Designing a nanobody against 4-oxalocrotonate tautomerase

The target, 4-oxalocrotonate tautomerase: MPLVHVSLRAGKPEAYRQAIFDSLYRAMHETFEVPEDDQFMTATEHDAANFRYGASYLGVARSDDLVFIQITANNTRTVKQKKLLFRRIAELLSESAGIRPEDVFVSLVEVAKENWSLGNGLAQYA

The starting nanobody, numbered sequentially along its chain rather than by an antibody scheme: QVQLVESGGGLVQVGGSLRLSCVVSGSVEDLFLLGWYRQAPGKRREMVADIHKSGRTYYAGSVKGRFTISRDNAKKTSYLQMNNVKPEDTGVYYCRLLELGDYWGQGTQVTVSS

All structures and outcomes here are computational predictions, and none has been tested by experiment.

What happens if the binder takes L33->W in CDR1, together with D50->E and R56->L in CDR2? The mutant scores below the starting design. Neither can be placed on the target with confidence, so there are no reliable contacts to explain the difference.

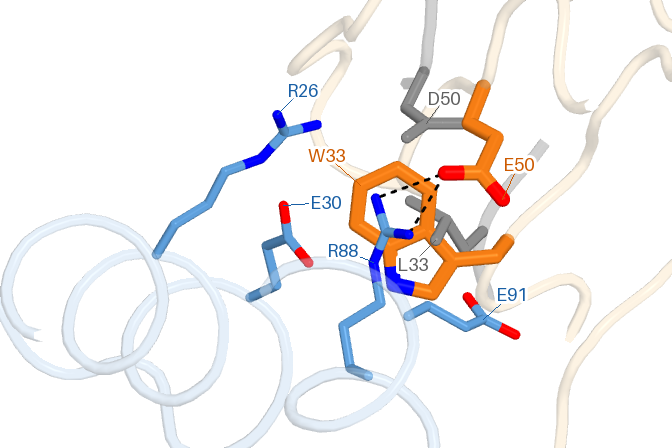
The D50->E and L33->W changes near target R26, E30, R88 and E91, with old side chains in gray, new ones in orange and target residues in blue. Throughout, dashed lines are the polar contacts of just the one model drawn; the text follows the consensus of the predictions, so the two can differ.

How does the starting design respond to L33->D with R96->K in CDR3? This pair is predicted to be harmful. It puts an acid in place of a hydrophobic side chain and swaps one base for another, but the pose remains uncertain and offers no explanation.

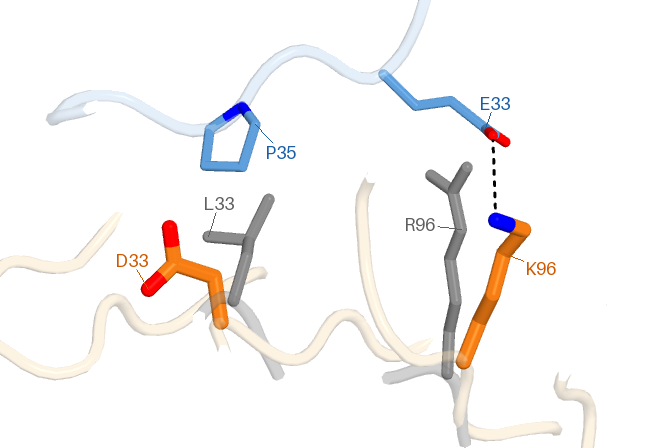
R96->K and L33->D near target E33 and P35, with the old binder laid onto the new pose.

What about Y58->H alone, in CDR2? The modelled interface improves greatly, and this becomes the best design so far. The nanobody now has a credible pose, with its H58 resting against H29 on a target helix. The smaller ring may settle more easily there, though the uncertain earlier pose prevents a direct comparison.

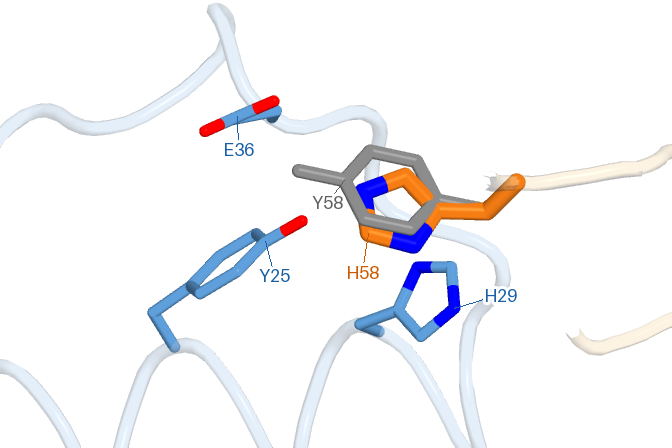
Y58->H near target Y25, H29 and E36, with the old binder laid onto the new pose.

With H58 in place, does shortening a CDR3 acid through E99->D matter? It is predicted to be helpful, and the change is kept. Both acids form a salt bridge with target K80, but in the mutant the binder's E29 also packs against that lysine. The shorter side chain may hold K80 where CDR1 can reach it more easily.

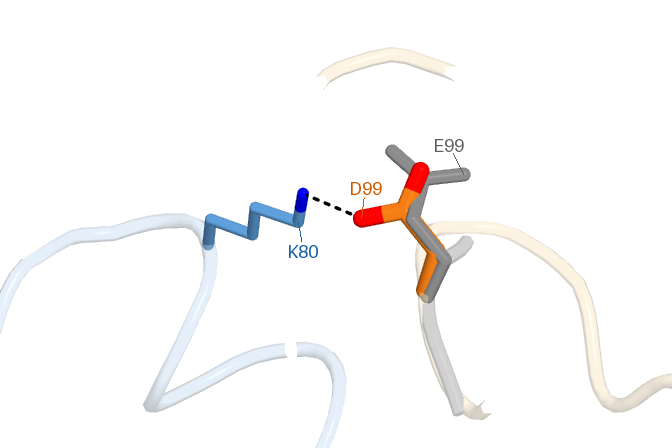
E99->D beside target K80.

Suppose E29->D and F32->I in CDR1 are combined with K53->R in CDR2? The mutant scores far below the best design so far and loses its reliable pose. Beforehand, binder E29 has a salt bridge with target K80, binder F32 lies against target T31, Q81 and L84, and binder K53 makes no stable contact. Disturbing two CDR1 contacts together may be costly, but no single change can be blamed.

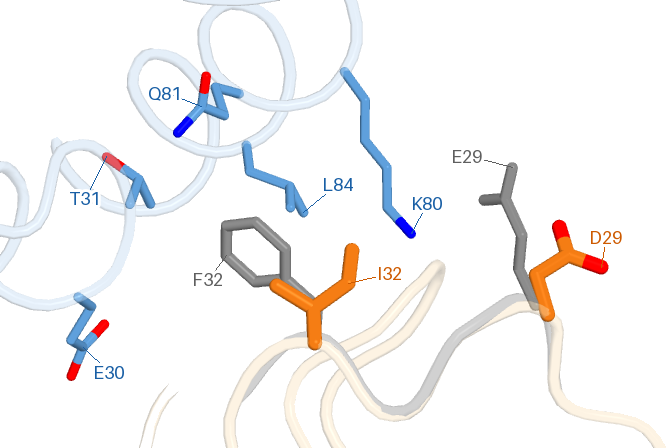
F32->I and E29->D near target T31, K80, Q81 and L84, with the mutant laid onto the earlier design's pose.

What does H52->N do by itself in CDR2? The modelled interface deteriorates sharply. The binder's histidine hydrogen bonds to the backbone of target H29 and E30 and packs against H29 and E33, whereas asparagine keeps only the E33 contact. Binder D50 also ends up near the like-charged target E30, and binder D102 loses its salt bridge to target R88. The lost polar contacts probably account for much of the drop.

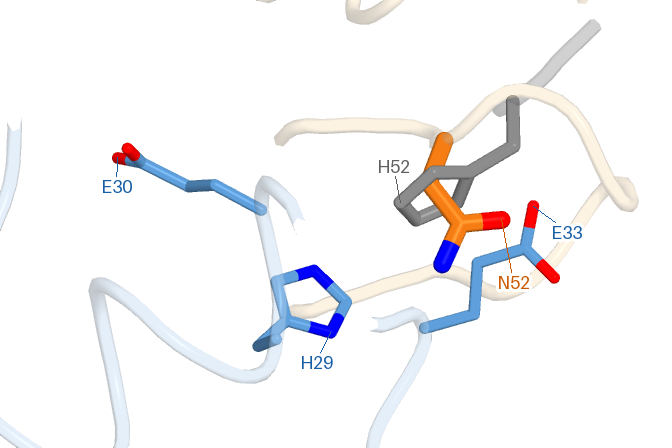
H52->N beside target H29, E30 and E33.

And if H52->N comes with K53->R and the CDR3 change G101->P? This mutant scores above the best design so far, and all three changes are carried forward. Binder N52 now hydrogen bonds to target H29, including its backbone. R53 forms a salt bridge with E33 in the target's loop, which lysine did not hold, and binder S54 joins it through a backbone hydrogen bond. P101, like glycine, only grazes target R87, and some CDR1 contacts are lost. A firmer hold on E33 or a stiffer CDR3 may be what makes asparagine workable, but their effects cannot be separated.

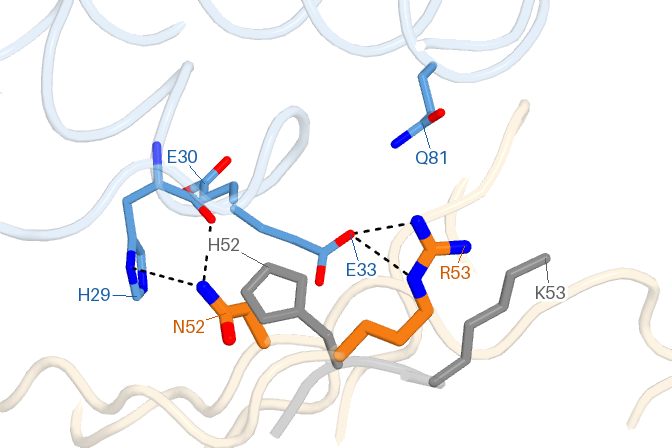
H52->N and K53->R with target H29, E30 and E33.

Next, what follows from L33->A and S54->M? Together they are predicted to be harmful. Binder A33 still touches target E30, as leucine did. Methionine at 54 lies against target E33 but loses the serine's backbone and side-chain hydrogen bonds to it. A small polar residue probably suits that carboxylate better, although the alanine may share the cost.

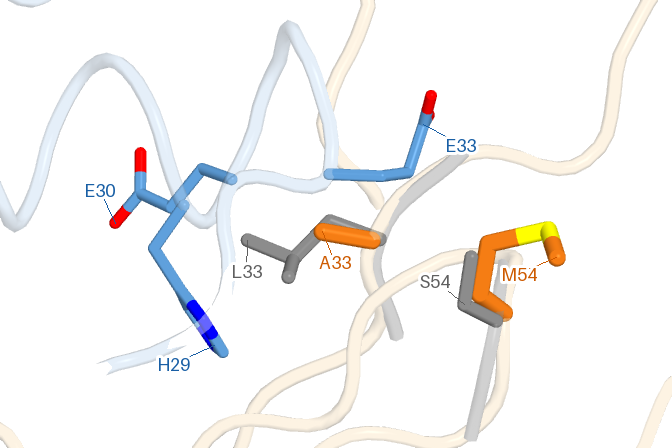
S54->M and L33->A near target H29, E30 and E33.

How does an aromatic ring in CDR3 fare, with P101->F? The mutant falls far below the best design so far. Phenylalanine makes hardly more contact with target R87 than proline does. New salt bridges appear elsewhere, but backbone hydrogen bonds are lost from binder S54 to target E33 and from binder D99 to target R87. This suggests that position 101 matters through the shape of its loop.

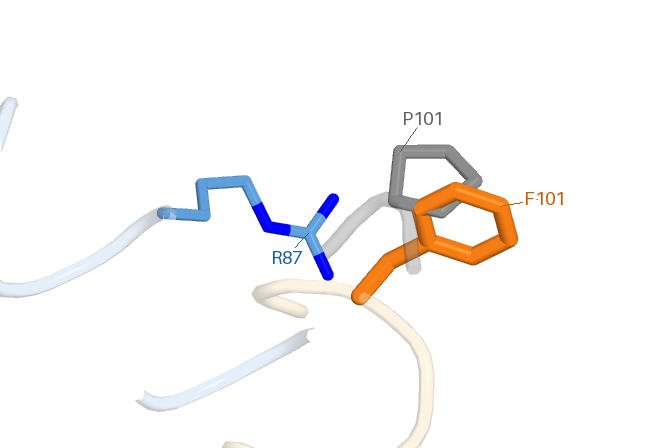
P101->F near target R87.

What difference does one extra methylene make, in N52->Q? It is predicted to be very harmful. Glutamine retains the hydrogen bonds to target H29 but no longer packs against it. Binder F32 shifts from target K80 and L84 toward T31 and E33, and binder R53 loses its packing on E33. The longer side chain seems to keep its bonds by displacing the surrounding interface.

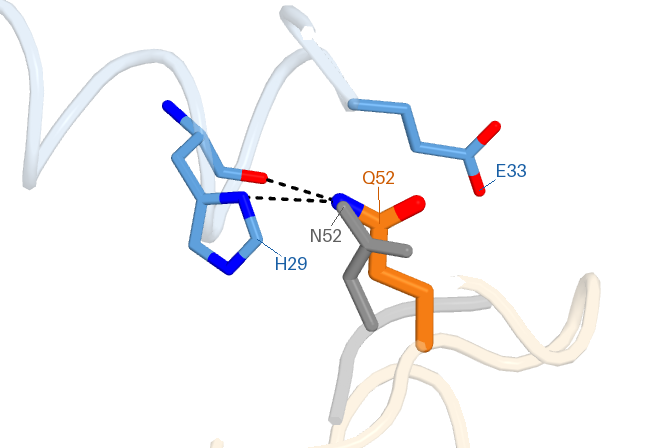
N52->Q beside target H29 and E33.

Where do H58->S, L100->Q and P101->E lead? The modelled interface deteriorates badly. Binder S58 scarcely reaches target H29, and binder N52 loses its packing and backbone bond there too. Q100 gives up leucine's packing on target K83, L84 and R87 for a backbone hydrogen bond to R87, while E101 gains a salt bridge with the same arginine. The new polar links apparently cannot replace the lost packing.

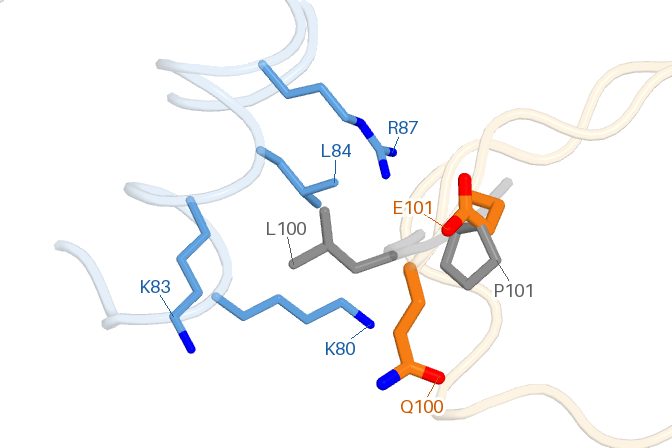
L100->Q and P101->E near target K83, L84 and R87.

What is the effect of pairing N52->Y with D99->G? The mutant scores far below the best design so far. Tyrosine keeps the backbone bond to target H29 but loses the other hydrogen bond to it. Glycine keeps the backbone bond to target R87 but cannot form the salt bridge with K80. Binder F32 again slides off target K80 and L84, so crowding at 52 and the missing charge at 99 could both contribute.

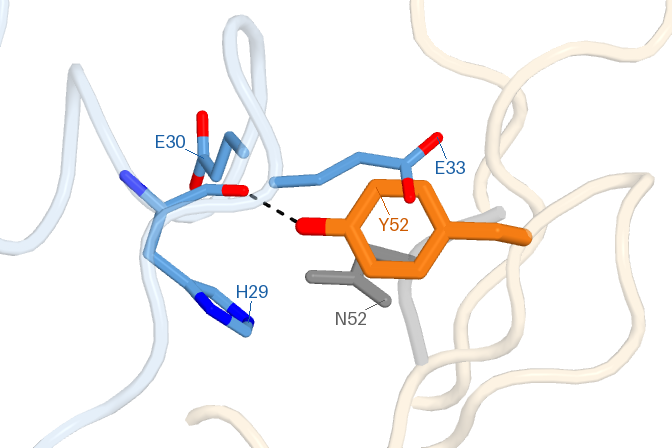
N52->Y beside target H29, E30 and E33.

What does F32->I do on its own? The modelled interface improves, and isoleucine is kept. Phenylalanine packs against target K80, Q81 and L84, while isoleucine touches only K80, and binder H58 gains contact with target R26. Less bulk in CDR1 may let the nanobody seat better elsewhere. The earlier mutant containing I32 had different partners and a different background, so it was a poor guide to this change.

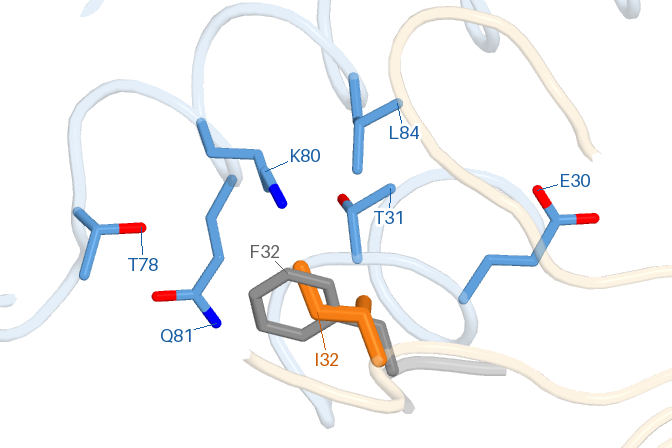
F32->I near target K80, Q81 and L84.

How do the CDR3 leucines respond to L98->D and L100->V? The pair is predicted to be severely harmful, and no trustworthy pose remains. Binder L98 normally lies against target L84 and R88, and L100 against K83 and L84. That leucine and the hydrocarbon stems of its basic neighbours form a hydrophobic patch, which a charged aspartate and a shorter valine probably cover poorly.

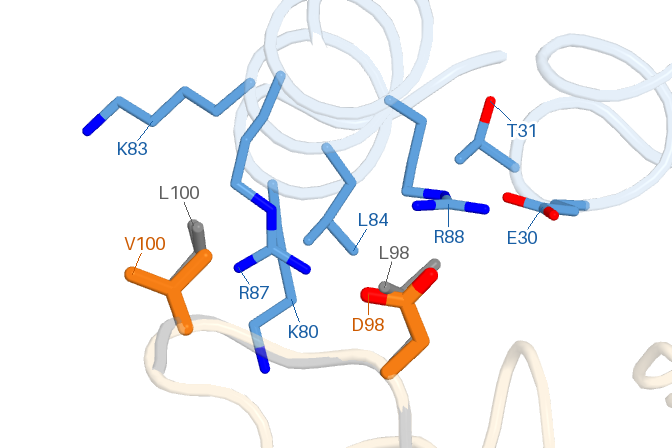
L98->D and L100->V near target K83, L84 and R88, with the mutant laid onto the earlier design's pose.

What if CDR2 takes R53->S and H58->N? This mutant scores below the best design so far. Serine hydrogen bonds to target E33 but gives up arginine's salt bridge and packing, and binder S54 loses a hydrogen bond to the same glutamate. Asparagine at 58 touches target H29 but no longer R26. Both smaller side chains seem to leave the target less well covered.

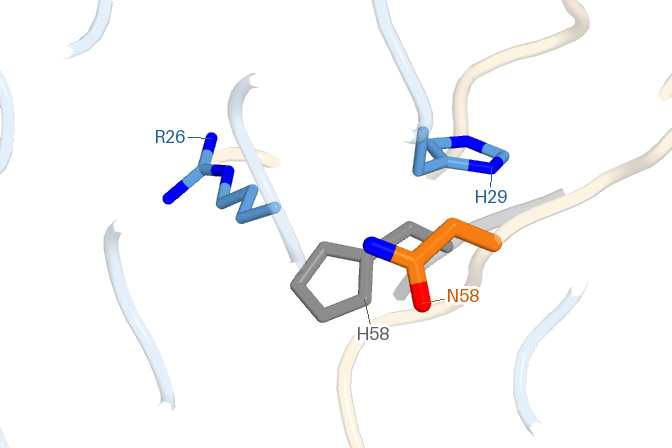
H58->N beside target R26 and H29.

What comes of R56->N together with H58->Y, which restores the original tyrosine? The combination is predicted to be helpful, and both changes are kept. Binder N56 packs against target P35, as arginine did, while Y58 adds target Y25 to the histidine's contacts with R26 and H29. Histidine was the better choice at first, so the larger ring may pay off only with a settled pose or with N56 nearby. Neither change can take sole credit.

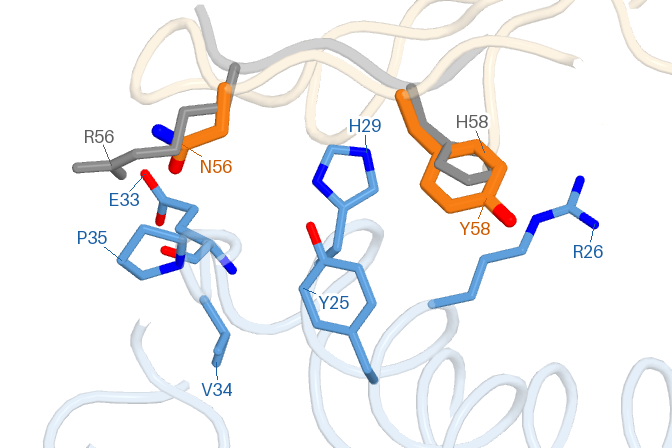
H58->Y and R56->N with target Y25, R26, H29 and P35.

How does CDR3 handle R96->E, L100->F and D102->W? The modelled interface deteriorates. Binder E96 removes a positive charge from beside target R87 and R88 but finds no lasting contact. F100 adds target R87 to the leucine's contacts with K83 and L84, and W102 trades a salt bridge with R87 for packing on R88. The extra bulk may not repay the lost charge pair.

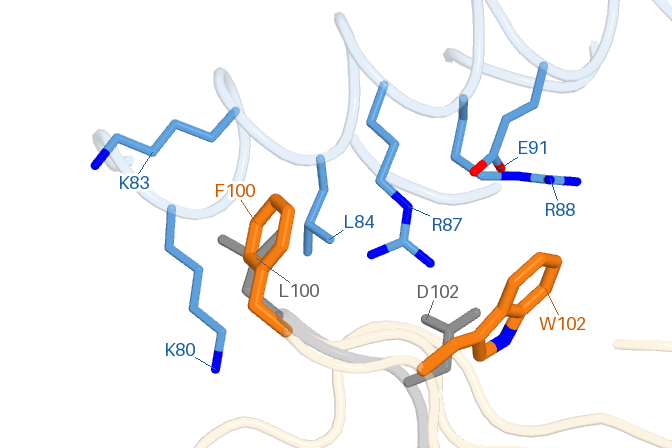
L100->F and D102->W near target K83, L84, R87 and R88.

The best design overall is therefore the one that gained R56->N and regained Y58. It differs from the start by F32->I, H52->N, K53->R, R56->N, E99->D and G101->P, and it scores far above it, with a confidently predicted interface.

Its sequence: QVQLVESGGGLVQVGGSLRLSCVVSGSVEDLILLGWYRQAPGKRREMVADINRSGNTYYAGSVKGRFTISRDNAKKTSYLQMNNVKPEDTGVYYCRLLDLPDYWGQGTQVTVSS

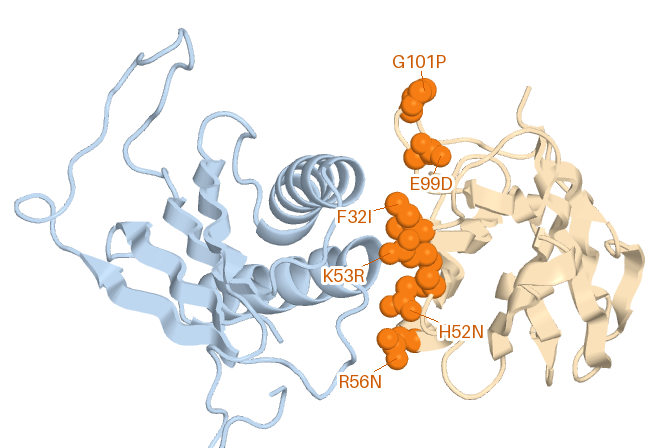
The whole final complex, with the target in pale blue, the binder in pale orange and the side chains that differ from the start as orange spheres.

The predictions favor a binder that holds two neighbouring parts of this target. Against the helix bearing target H29 and the loop bearing E33 and P35, they favor a compact hydrogen-bonding asparagine at binder position 52, supported by arginine at 53 and serine at 54 facing E33. They also favor a ring at 58 against H29, here tyrosine accompanied by asparagine at 56.

Against the basic helix running from target K80 to R88, the predictions favor leucines at binder positions 98 and 100 covering L84, flanked by aspartates at 99 and 102 that pair with K80 and R87. Proline suits the loop at 101, and isoleucine at 32 is enough to touch K80.

They disfavor lengthening N52 or putting phenylalanine at 101 and, on the evidence of combined changes, shrinking the ring at 58, giving up polar bonds to target E33 or making the CDR3 leucines polar. Extra salt bridges are not enough where packing or backbone hydrogen bonds are lost, and a side chain's predicted value can reverse when its neighbours change.